Side-chain swaps in a minibinder against the ribonuclease VapC

The target was the bacterial ribonuclease VapC. Its modelled binding site was a largely helical surface around a short loop, with both hydrophobic and charged patches.

Target sequence: MRVFLDTNVLVSGFSTRGLSADVVRLLLAEHELLTGEVVLDETRRVLTEKFGVPEEKVGEIESLLRRRHVEPVPDPESPASEPPVEVRDPDDEIVLASAIAAGAEVLITGDKDLLDVAGQVESLRIMTPRTFWEKVR

Starting 83-residue binder: QSERERIIKNFAFFFDIFLKGEYSKEELRELAEEFYDKLVEKGFNLNYDEDDDPDFENEEYDKELKRLLKVQFEFLRKVKERR

Predicted starting complex, target first:
């Protein structure tokens, strides 16, 4: 299964606790973990600046994720393959666009702005770490 | 008990990564159990039912995550010092 992770799931997953950690472990072992350049850049900043994770460990996390699928930043000049879905936060629109461009089947997020538009997106399913884990466990 | 086992399995998996594969599975299991006990001693809530959705706009979530990450990487630093 091709599964795209956003920043908060990645950060929480590498804290080794909770369902986000279960999800990251499962994807690394048995599925295709996808993310995007926008998400990776934010993950690095959040881990270093907000949570004070040592730069060496942030670099190791980034290297691990770059050995998987990292979708380039979407080109705003390119036609979308699916009609645009408006999200309250423009940064979340970029995350959604990245997941669609990556060919993800699932976008896992805790972000309520993305979860609120789940029913409007045709090409992929949007769900929480708990919902995903309950489906695939 | 099975929830504890799942948590310890996750700790051992990620510790293998953070300790660069330098430890055996049995050593990683023992370290994971030690870390679990440390988190319980420090009063962390390890119940998945109460902590399953990351929410970075929630100040309590962020504060707890920051505290957890500090304990985690300090623990790993001390493990490296043992060798």
């Amino acid at each position: 299964m091709r599964v795209f992770l956003d920043t908060n799931v990645l950060v929480s997953g590498f804290s080794t606790r909770g369902l986000s950690a279960d999800v990251v472990r499962l994807l690394l072992a048995e599925h295709e973990l996808l993310t995007g350049e926008v998400v990776l850049d934010e993950t690095r900043r959040v881990l270093t600046e907000k949570f004070g994770v040592p730069e060496e460990k942030v670099g190791e996390i980034e290297s691990l994720l770059r050995r998987r699928h990292v979708e380039p930043v979407p080109d705003p000049e390119s036609p979308a393959s699916e009609p645009p879905v408006e999200v309250r936060d423009p940064d979340d629109e970029i995350v959604l666009a990245s997941a669609i461009a990556a060919g993800a089947e699932v976008l896992i997020t805790g972000d309520k702005d993305l979860l609120d538009v789940a029913g409007q997106v045709e090409s992929l399913r949007i769900m929480t770490p708990r919902t995903f884990w309950e489906k695939v466990r | 008990q099975s929830e504890r086992e799942r948590i310890i399995k996750n700790f051992a998996f990620f510790f293998d990564i953070f300790l660069k594969g330098e430890y055996s599975k049995e050593e990683l299991r023992e370290l994971a159990e030690e870390f679990y006990d440390k988190l319980v001693e420090k009063g962390f809530n390890l119940n998945y039912d109460e902590d399953d959705d990351p929410d970075f706009e929630n100040e309590e979530y962020d504060k707890e995550l920051k505290r957890l990450l500090k304990v985690q990487f300090e623990f790993l630093r001390k493990v490296k010092e043992r060798r």

The binder faced this site with helix 1, helix 3 and the long loop preceding helix 3. All structures and outcomes were computed, with nothing measured in a laboratory. Each trial was made from, and compared with, the best design so far, called the reference. Residues belong to the binder unless marked as the target's.

Trial 1. Y48D and P54I altered the long loop, where Y48 had touched target G18, L19, D22 and R130, and P54 target N8, V9, S12 and P129. With both swaps, the predicted association seemed to hold. D48 made no lasting contact and I54 kept only target N8, suggesting that the lost packing was dispensable. Neither swap was kept.

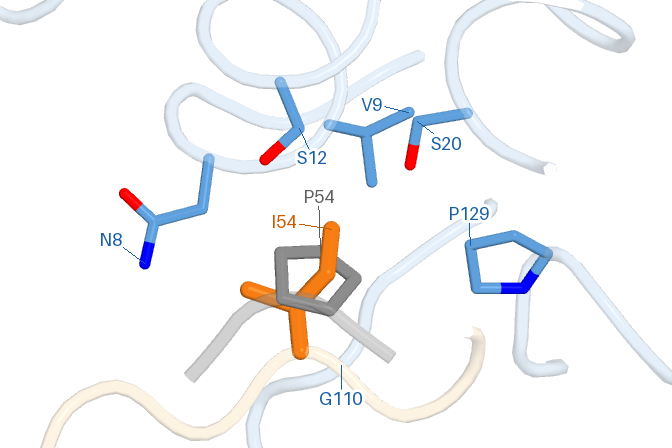
P54I near target N8, V9, S12 and P129, with the old side chain gray, the new one orange and target residues blue. Each close-up shows one of several predicted models, with close polar atoms joined by dashes; the text goes by what most predictions agree on, which may be fewer bonds.

Trial 2. K20G removed a loop lysine paired with target E60, and D62G a helix 3 aspartate that paired with target K50 and lay against target F51. Predicted binding afterwards was about the same, and the reference stood. Both salt bridges vanished, while F56 gained contact with target K50. Such bridges may add little where water competes for the charges.

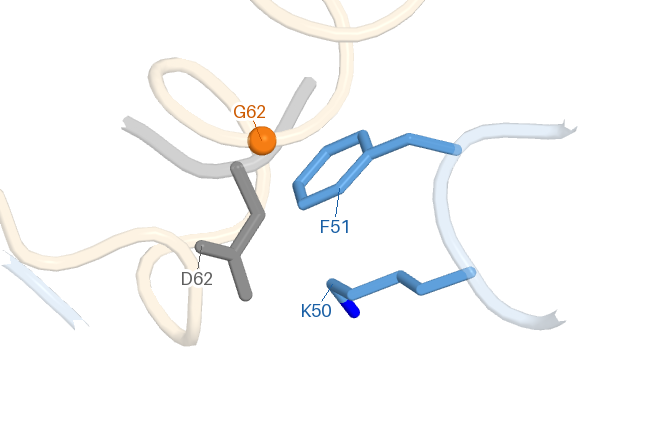
D62G beside target K50 and F51.

Trial 3. N10L replaced a helix 1 asparagine hydrogen-bonded to target D22 and R25, and L69Y a helix 3 leucine resting on target S15, F51 and V53. Against the reference, the pair likely won on predicted binding and was carried forward. L10 traded its hydrogen bonds for packing. Y69 additionally reached target F14 and L47 and hydrogen-bonded to the backbone of target V11 and S15. A hydroxyl-tipped ring plausibly suited this hydrophobic patch edged with polar backbone, although neither swap was tested alone.

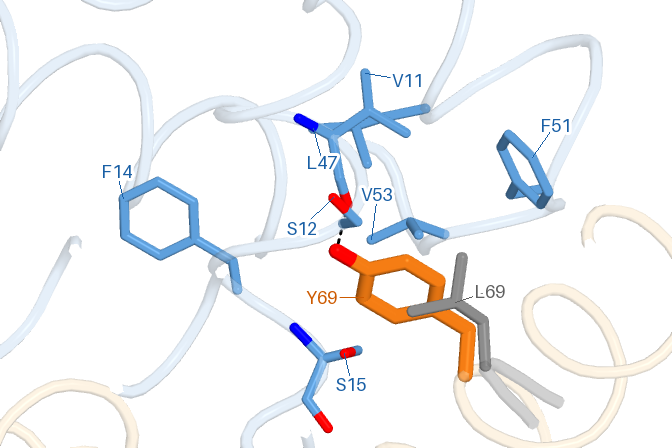
L69Y among target V11, F14, S15, L47, F51 and V53.

Trial 4. P54D changed the loop proline lying against target N8, S12 and P129, and L68F a helix 3 leucine against target S15 and R17. In this variant, the interaction was predicted to be essentially unaffected, and neither swap was kept. F68 retained the leucine's partners, while D54 only grazed target T128, again suggesting a tolerant loop position.

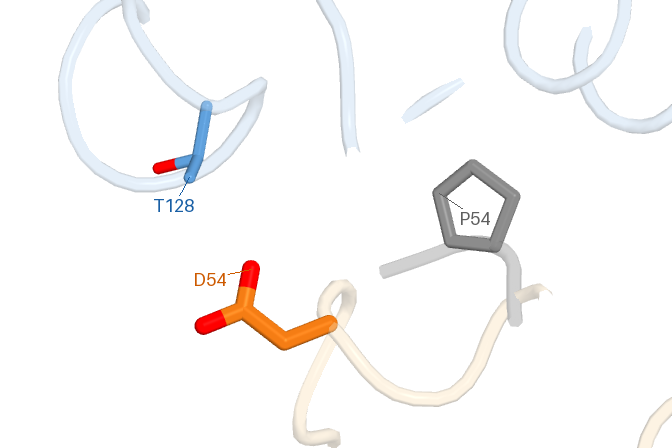
P54D near target T128, with the old binder laid onto the new pose.

Trial 5. L65G and K78R both fell in helix 3, where L65 had rested on target S12 and F51 and K78 had no stable target contact. Together they were a large setback for predicted binding and were dropped. Neither new residue engaged the target, and Y61 lost its hydrogen bond to target S12. Glycine probably removed useful packing and loosened the helix, though its effect was not isolated.

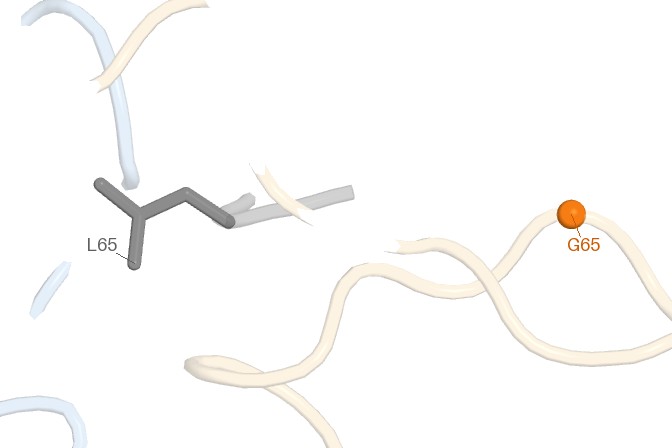
L65G, with the old binder laid onto the new pose and no target residue near enough to draw.

Trial 6. F18M replaced a helix 1 residue touching target F14, K57 and I61, and L46Q a loop leucine against target R17. With these swaps, the modelled association seemed to deteriorate, and the reference stood. M18 touched only target K57, and Q46 scarcely reached target R17. Lost aromatic packing was a plausible cause, but the glutamine may have contributed.

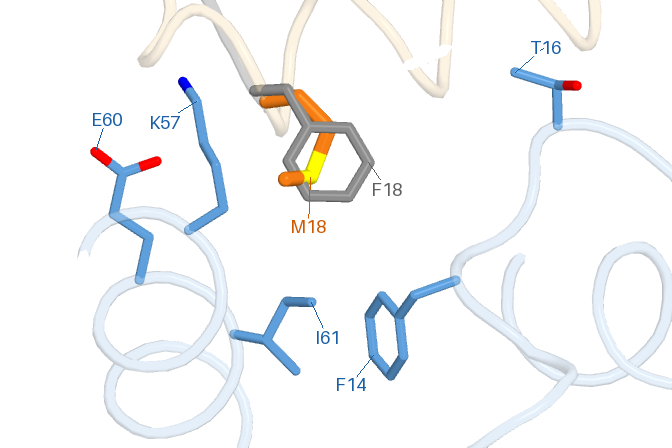
F18M near target F14, K57 and I61.

Trial 7. L65I and Y69R changed helix 3 neighbours that both lay against target F51, with Y69 also bonded to the target backbone. Predicted binding afterwards was far weaker, and both were discarded. The binder could not be placed reliably, so no new contacts could be assigned. Burying a charge among hydrophobic residues may have been costly, as may putting a β-branched side chain in the helix.

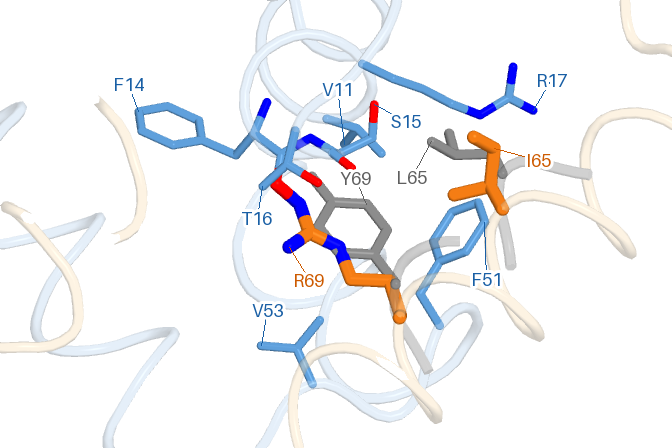
Y69R and L65I with target V11, F14, S15, F51 and V53.

Trial 8. F56L shrank a loop side chain that had touched target N8 and V11. Against the reference, it likely tied on predicted binding and was not adopted. L56 kept both partners, reached target F51 and hydrogen-bonded through its backbone to target K50. An aliphatic side chain apparently served as well as a ring.

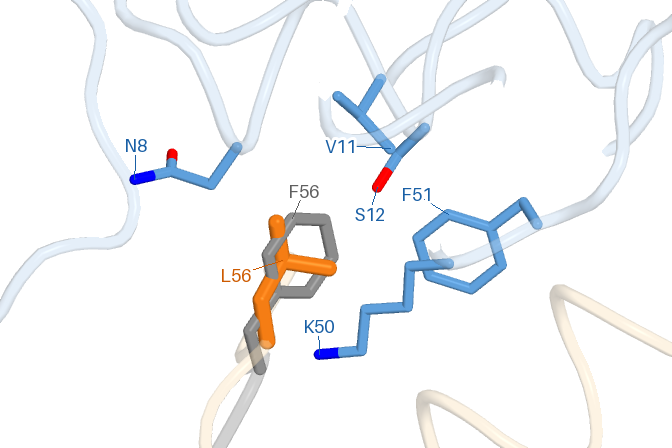
F56L among target N8, V11, K50 and F51.

Trial 9. F11S replaced a helix 1 phenylalanine lying against target T16 and R17. In this variant, the interaction was predicted to be favoured, and it became the reference. S11 touched only target T16, which L10 and F15 now also reached, and Y69 gained a hydrogen bond to the backbone of target F14. Removing a bulky ring may have let the binder settle better around this polar stretch of the target loop.

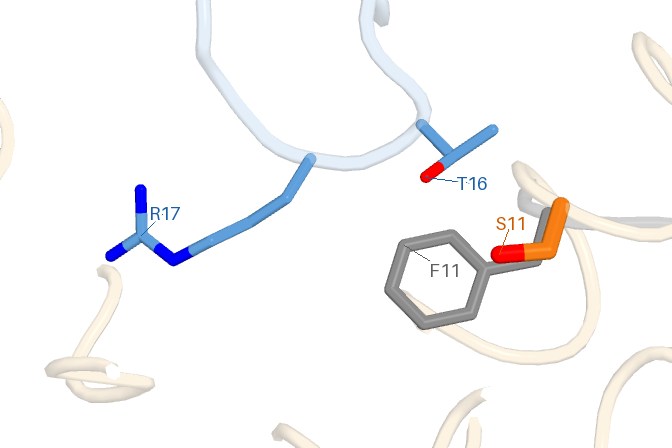
F11S beside target T16 and R17.

Trial 10. A32G changed a helix 2 alanine without lasting target contact, and D53Y a loop aspartate that touched target T128, P129 and R130, partly through hydrogen bonds. The pair was a neutral change for predicted binding and was not kept. G32 stayed out of contact, while Y53 lay against target N8, G110 and P129, perhaps offsetting the lost bonds with new packing.

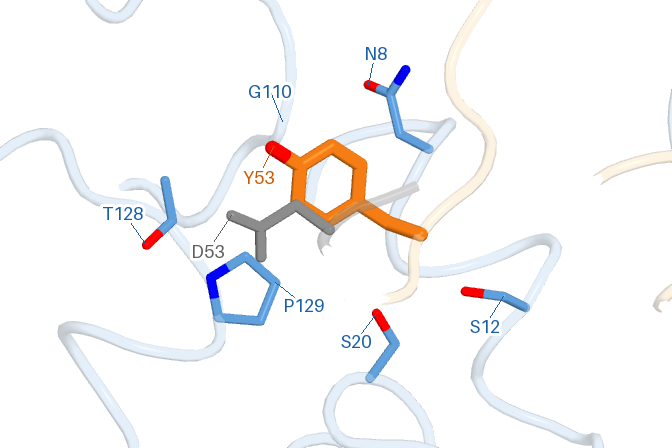
D53Y near target N8, G110, T128 and P129, with the old binder laid onto the new pose.

Trial 11. L10N restored asparagine where leucine had touched target T16, R17, A21, D22 and R25, and D62G again removed the aspartate paired with target K50. With both, the predicted association seemed to improve, and they were carried forward. N10 hydrogen-bonded to target D22 and R25 and the backbone of target T16, while G62 only brushed target F51. An amide plausibly suited these polar partners, which would point to Y69 as the source of the gain in trial 3, but a contribution from G62 could not be excluded.

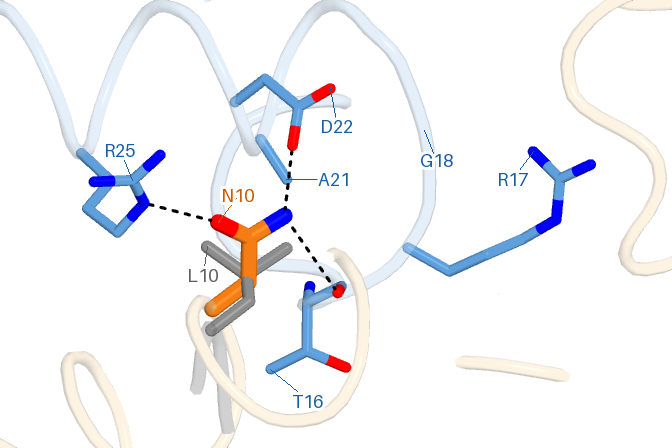
L10N among target T16, A21, D22 and R25.

Trial 12. N10K replaced that hydrogen-bonding asparagine, and N45Q lengthened a loop residue whose backbone bonded to target R17. Computed binding afterwards was weaker, and the reference stood. Q45 preserved the backbone bond. K10 formed a salt bridge with target D22 and bonded to the backbone of target G18, but gave up the bonds to target T16 and R25. Its positive charge near target R17 and R25 may have outweighed the new bridge, although the swaps were not separated.

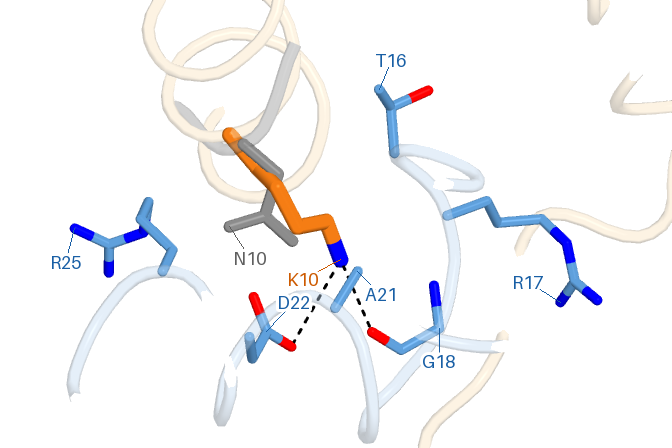
N10K among target T16, R17, G18, D22 and R25.

Trial 13. F56Y added a hydroxyl to the loop ring, which by then touched target T7, N8, V11, V46, K50 and F51. It likely tied with the reference on predicted binding and was not retained. Y56 kept those partners and hydrogen-bonded to target E42, a bond that perhaps only repaid the cost of taking the hydroxyl out of water.

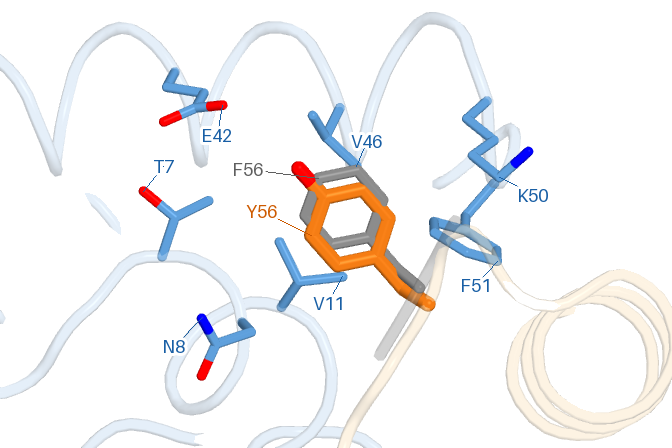
F56Y among target N8, V11, E42, V46 and F51.

Trial 14. I7Q put an amide in place of a helix 1 isoleucine resting on target R17. The modelled interaction was largely unaffected, leaving the reference unchanged. Q7 kept that contact and bonded to the backbone of target T16 while N10 lost its own bond there, so the changes may have cancelled.

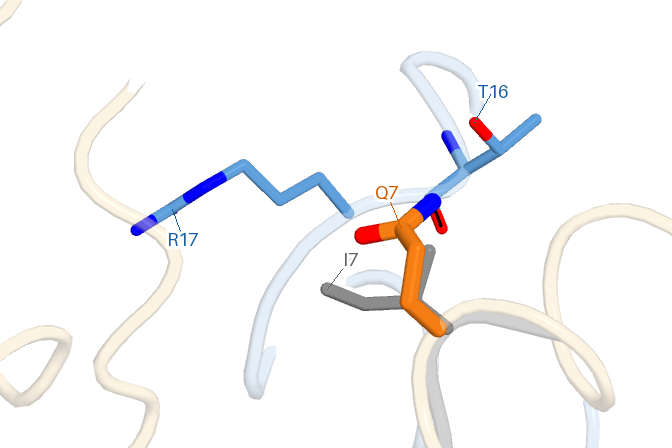
I7Q beside target T16 and R17.

Trial 15. Y69S removed the helix 3 ring that lay among target F14, S15, L47, F51 and V53 and bonded to the target backbone. Introduced alone, it was a large setback for predicted binding and was rejected. S69 only grazed target S15, F51 and V53 and made none of those bonds. The ring was apparently needed both to fill the space and to carry the hydroxyl to its partners.

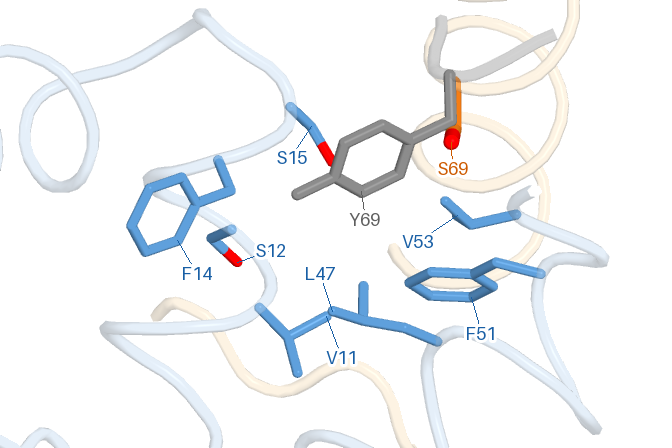
Y69S among target V11, F14, S15, L47, F51 and V53.

Trial 16. F35S changed a helix 2 phenylalanine that only brushed target T16, and P54D the proline against target N8, V9 and P129. With both, the predicted association seemed to deteriorate sharply, and neither was kept. No dependable arrangement of the complex emerged, so contacts could not explain the result. Because P54D had been tolerated in trial 4, F35S was the likelier cause, perhaps by weakening the binder's own core.

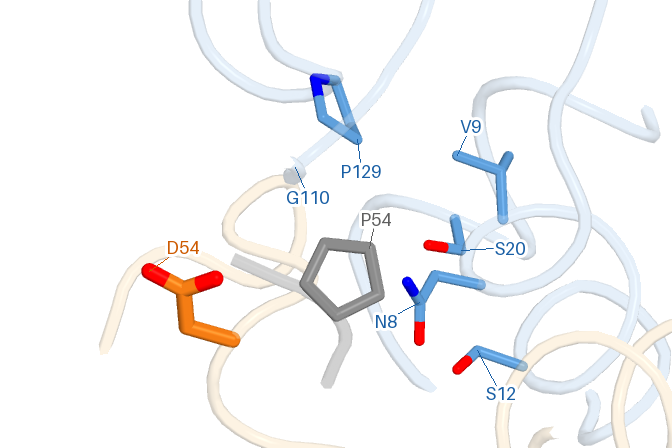
P54D near target N8, V9, S12 and P129, with the variant laid onto the earlier design's pose.

Trial 17. I7V trimmed the helix 1 residue touching target R17, and L68Y enlarged the helix 3 residue against target S15 and R17. Predicted binding afterwards was about the same, and the reference stood. Both kept their partners, and Y68 hydrogen-bonded to target T16 and the backbone of target S15. As in trial 4, position 68 seemed to accept a ring without clear benefit.

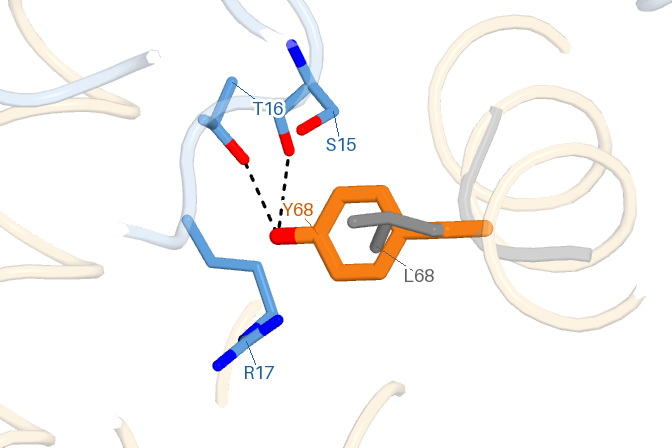
L68Y beside target S15, T16 and R17.

Trial 18. F14W enlarged a helix 1 ring lying against target F14, T16, V24 and R25, while P54D again replaced the proline against target N8, V9 and P129. Against the reference, the pair likely lost on predicted binding and was dropped. W14 left target T16 and R25 for target L28 and L64, and D54 made only a backbone hydrogen bond to target N8. Given trial 4, a poorer fit of the larger indole was the more plausible cause, though it was not isolated.

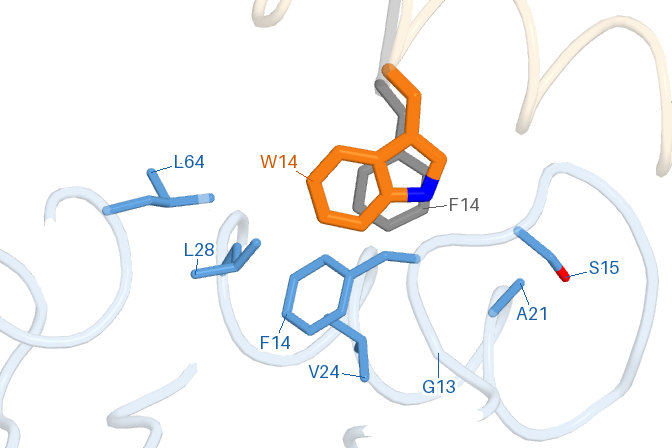
F14W among target F14, V24, L28 and L64.

The best design overall was that of trial 11. It differed from the start by F11S, D62G and L69Y, and ranked far above it in predicted binding, with a confidently modelled interface.

Final sequence: QSERERIIKNSAFFFDIFLKGEYSKEELRELAEEFYDKLVEKGFNLNYDEDDDPDFENEEYGKELKRLYKVQFEFLRKVKERR

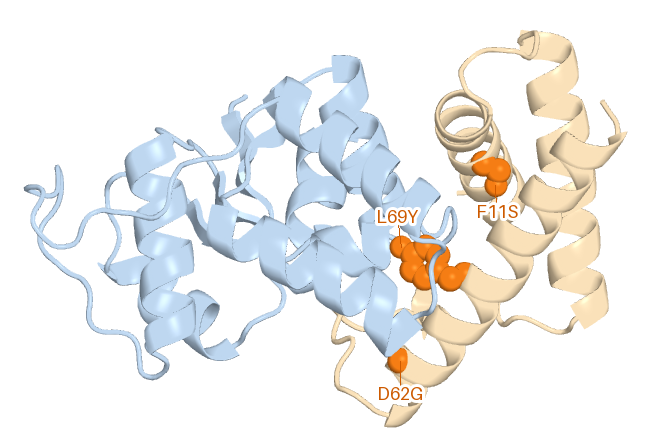
The whole final complex, with the target pale blue, the binder pale orange and side chains that differ from the start as orange spheres.

The predictions favoured a binder that held the target loop from F14 to G18 between helices 1 and 3. The clearest requirement was at position 69, where tyrosine combined hydrophobic packing with hydrogen bonds to the target backbone. At position 11, a small serine was preferred to phenylalanine. Paired swaps pointed, less firmly, to leucine at 65 against target F51, phenylalanines at 14 and 18 around target F14, a neutral amide at 10 beside target D22 and R25, and phenylalanine at 35, possibly to support the fold.

Positions 7, 20, 48, 53, 54, 56, 62 and 68 each tolerated change in at least one variant, and extra hydrogen bonds or salt bridges did not reliably improve predicted binding. The predictions argued most directly against serine at 69. They also disfavoured variants carrying arginine at 69, glycine or isoleucine at 65, or serine at 35, and, less severely, those with lysine at 10, tryptophan at 14 or methionine at 18.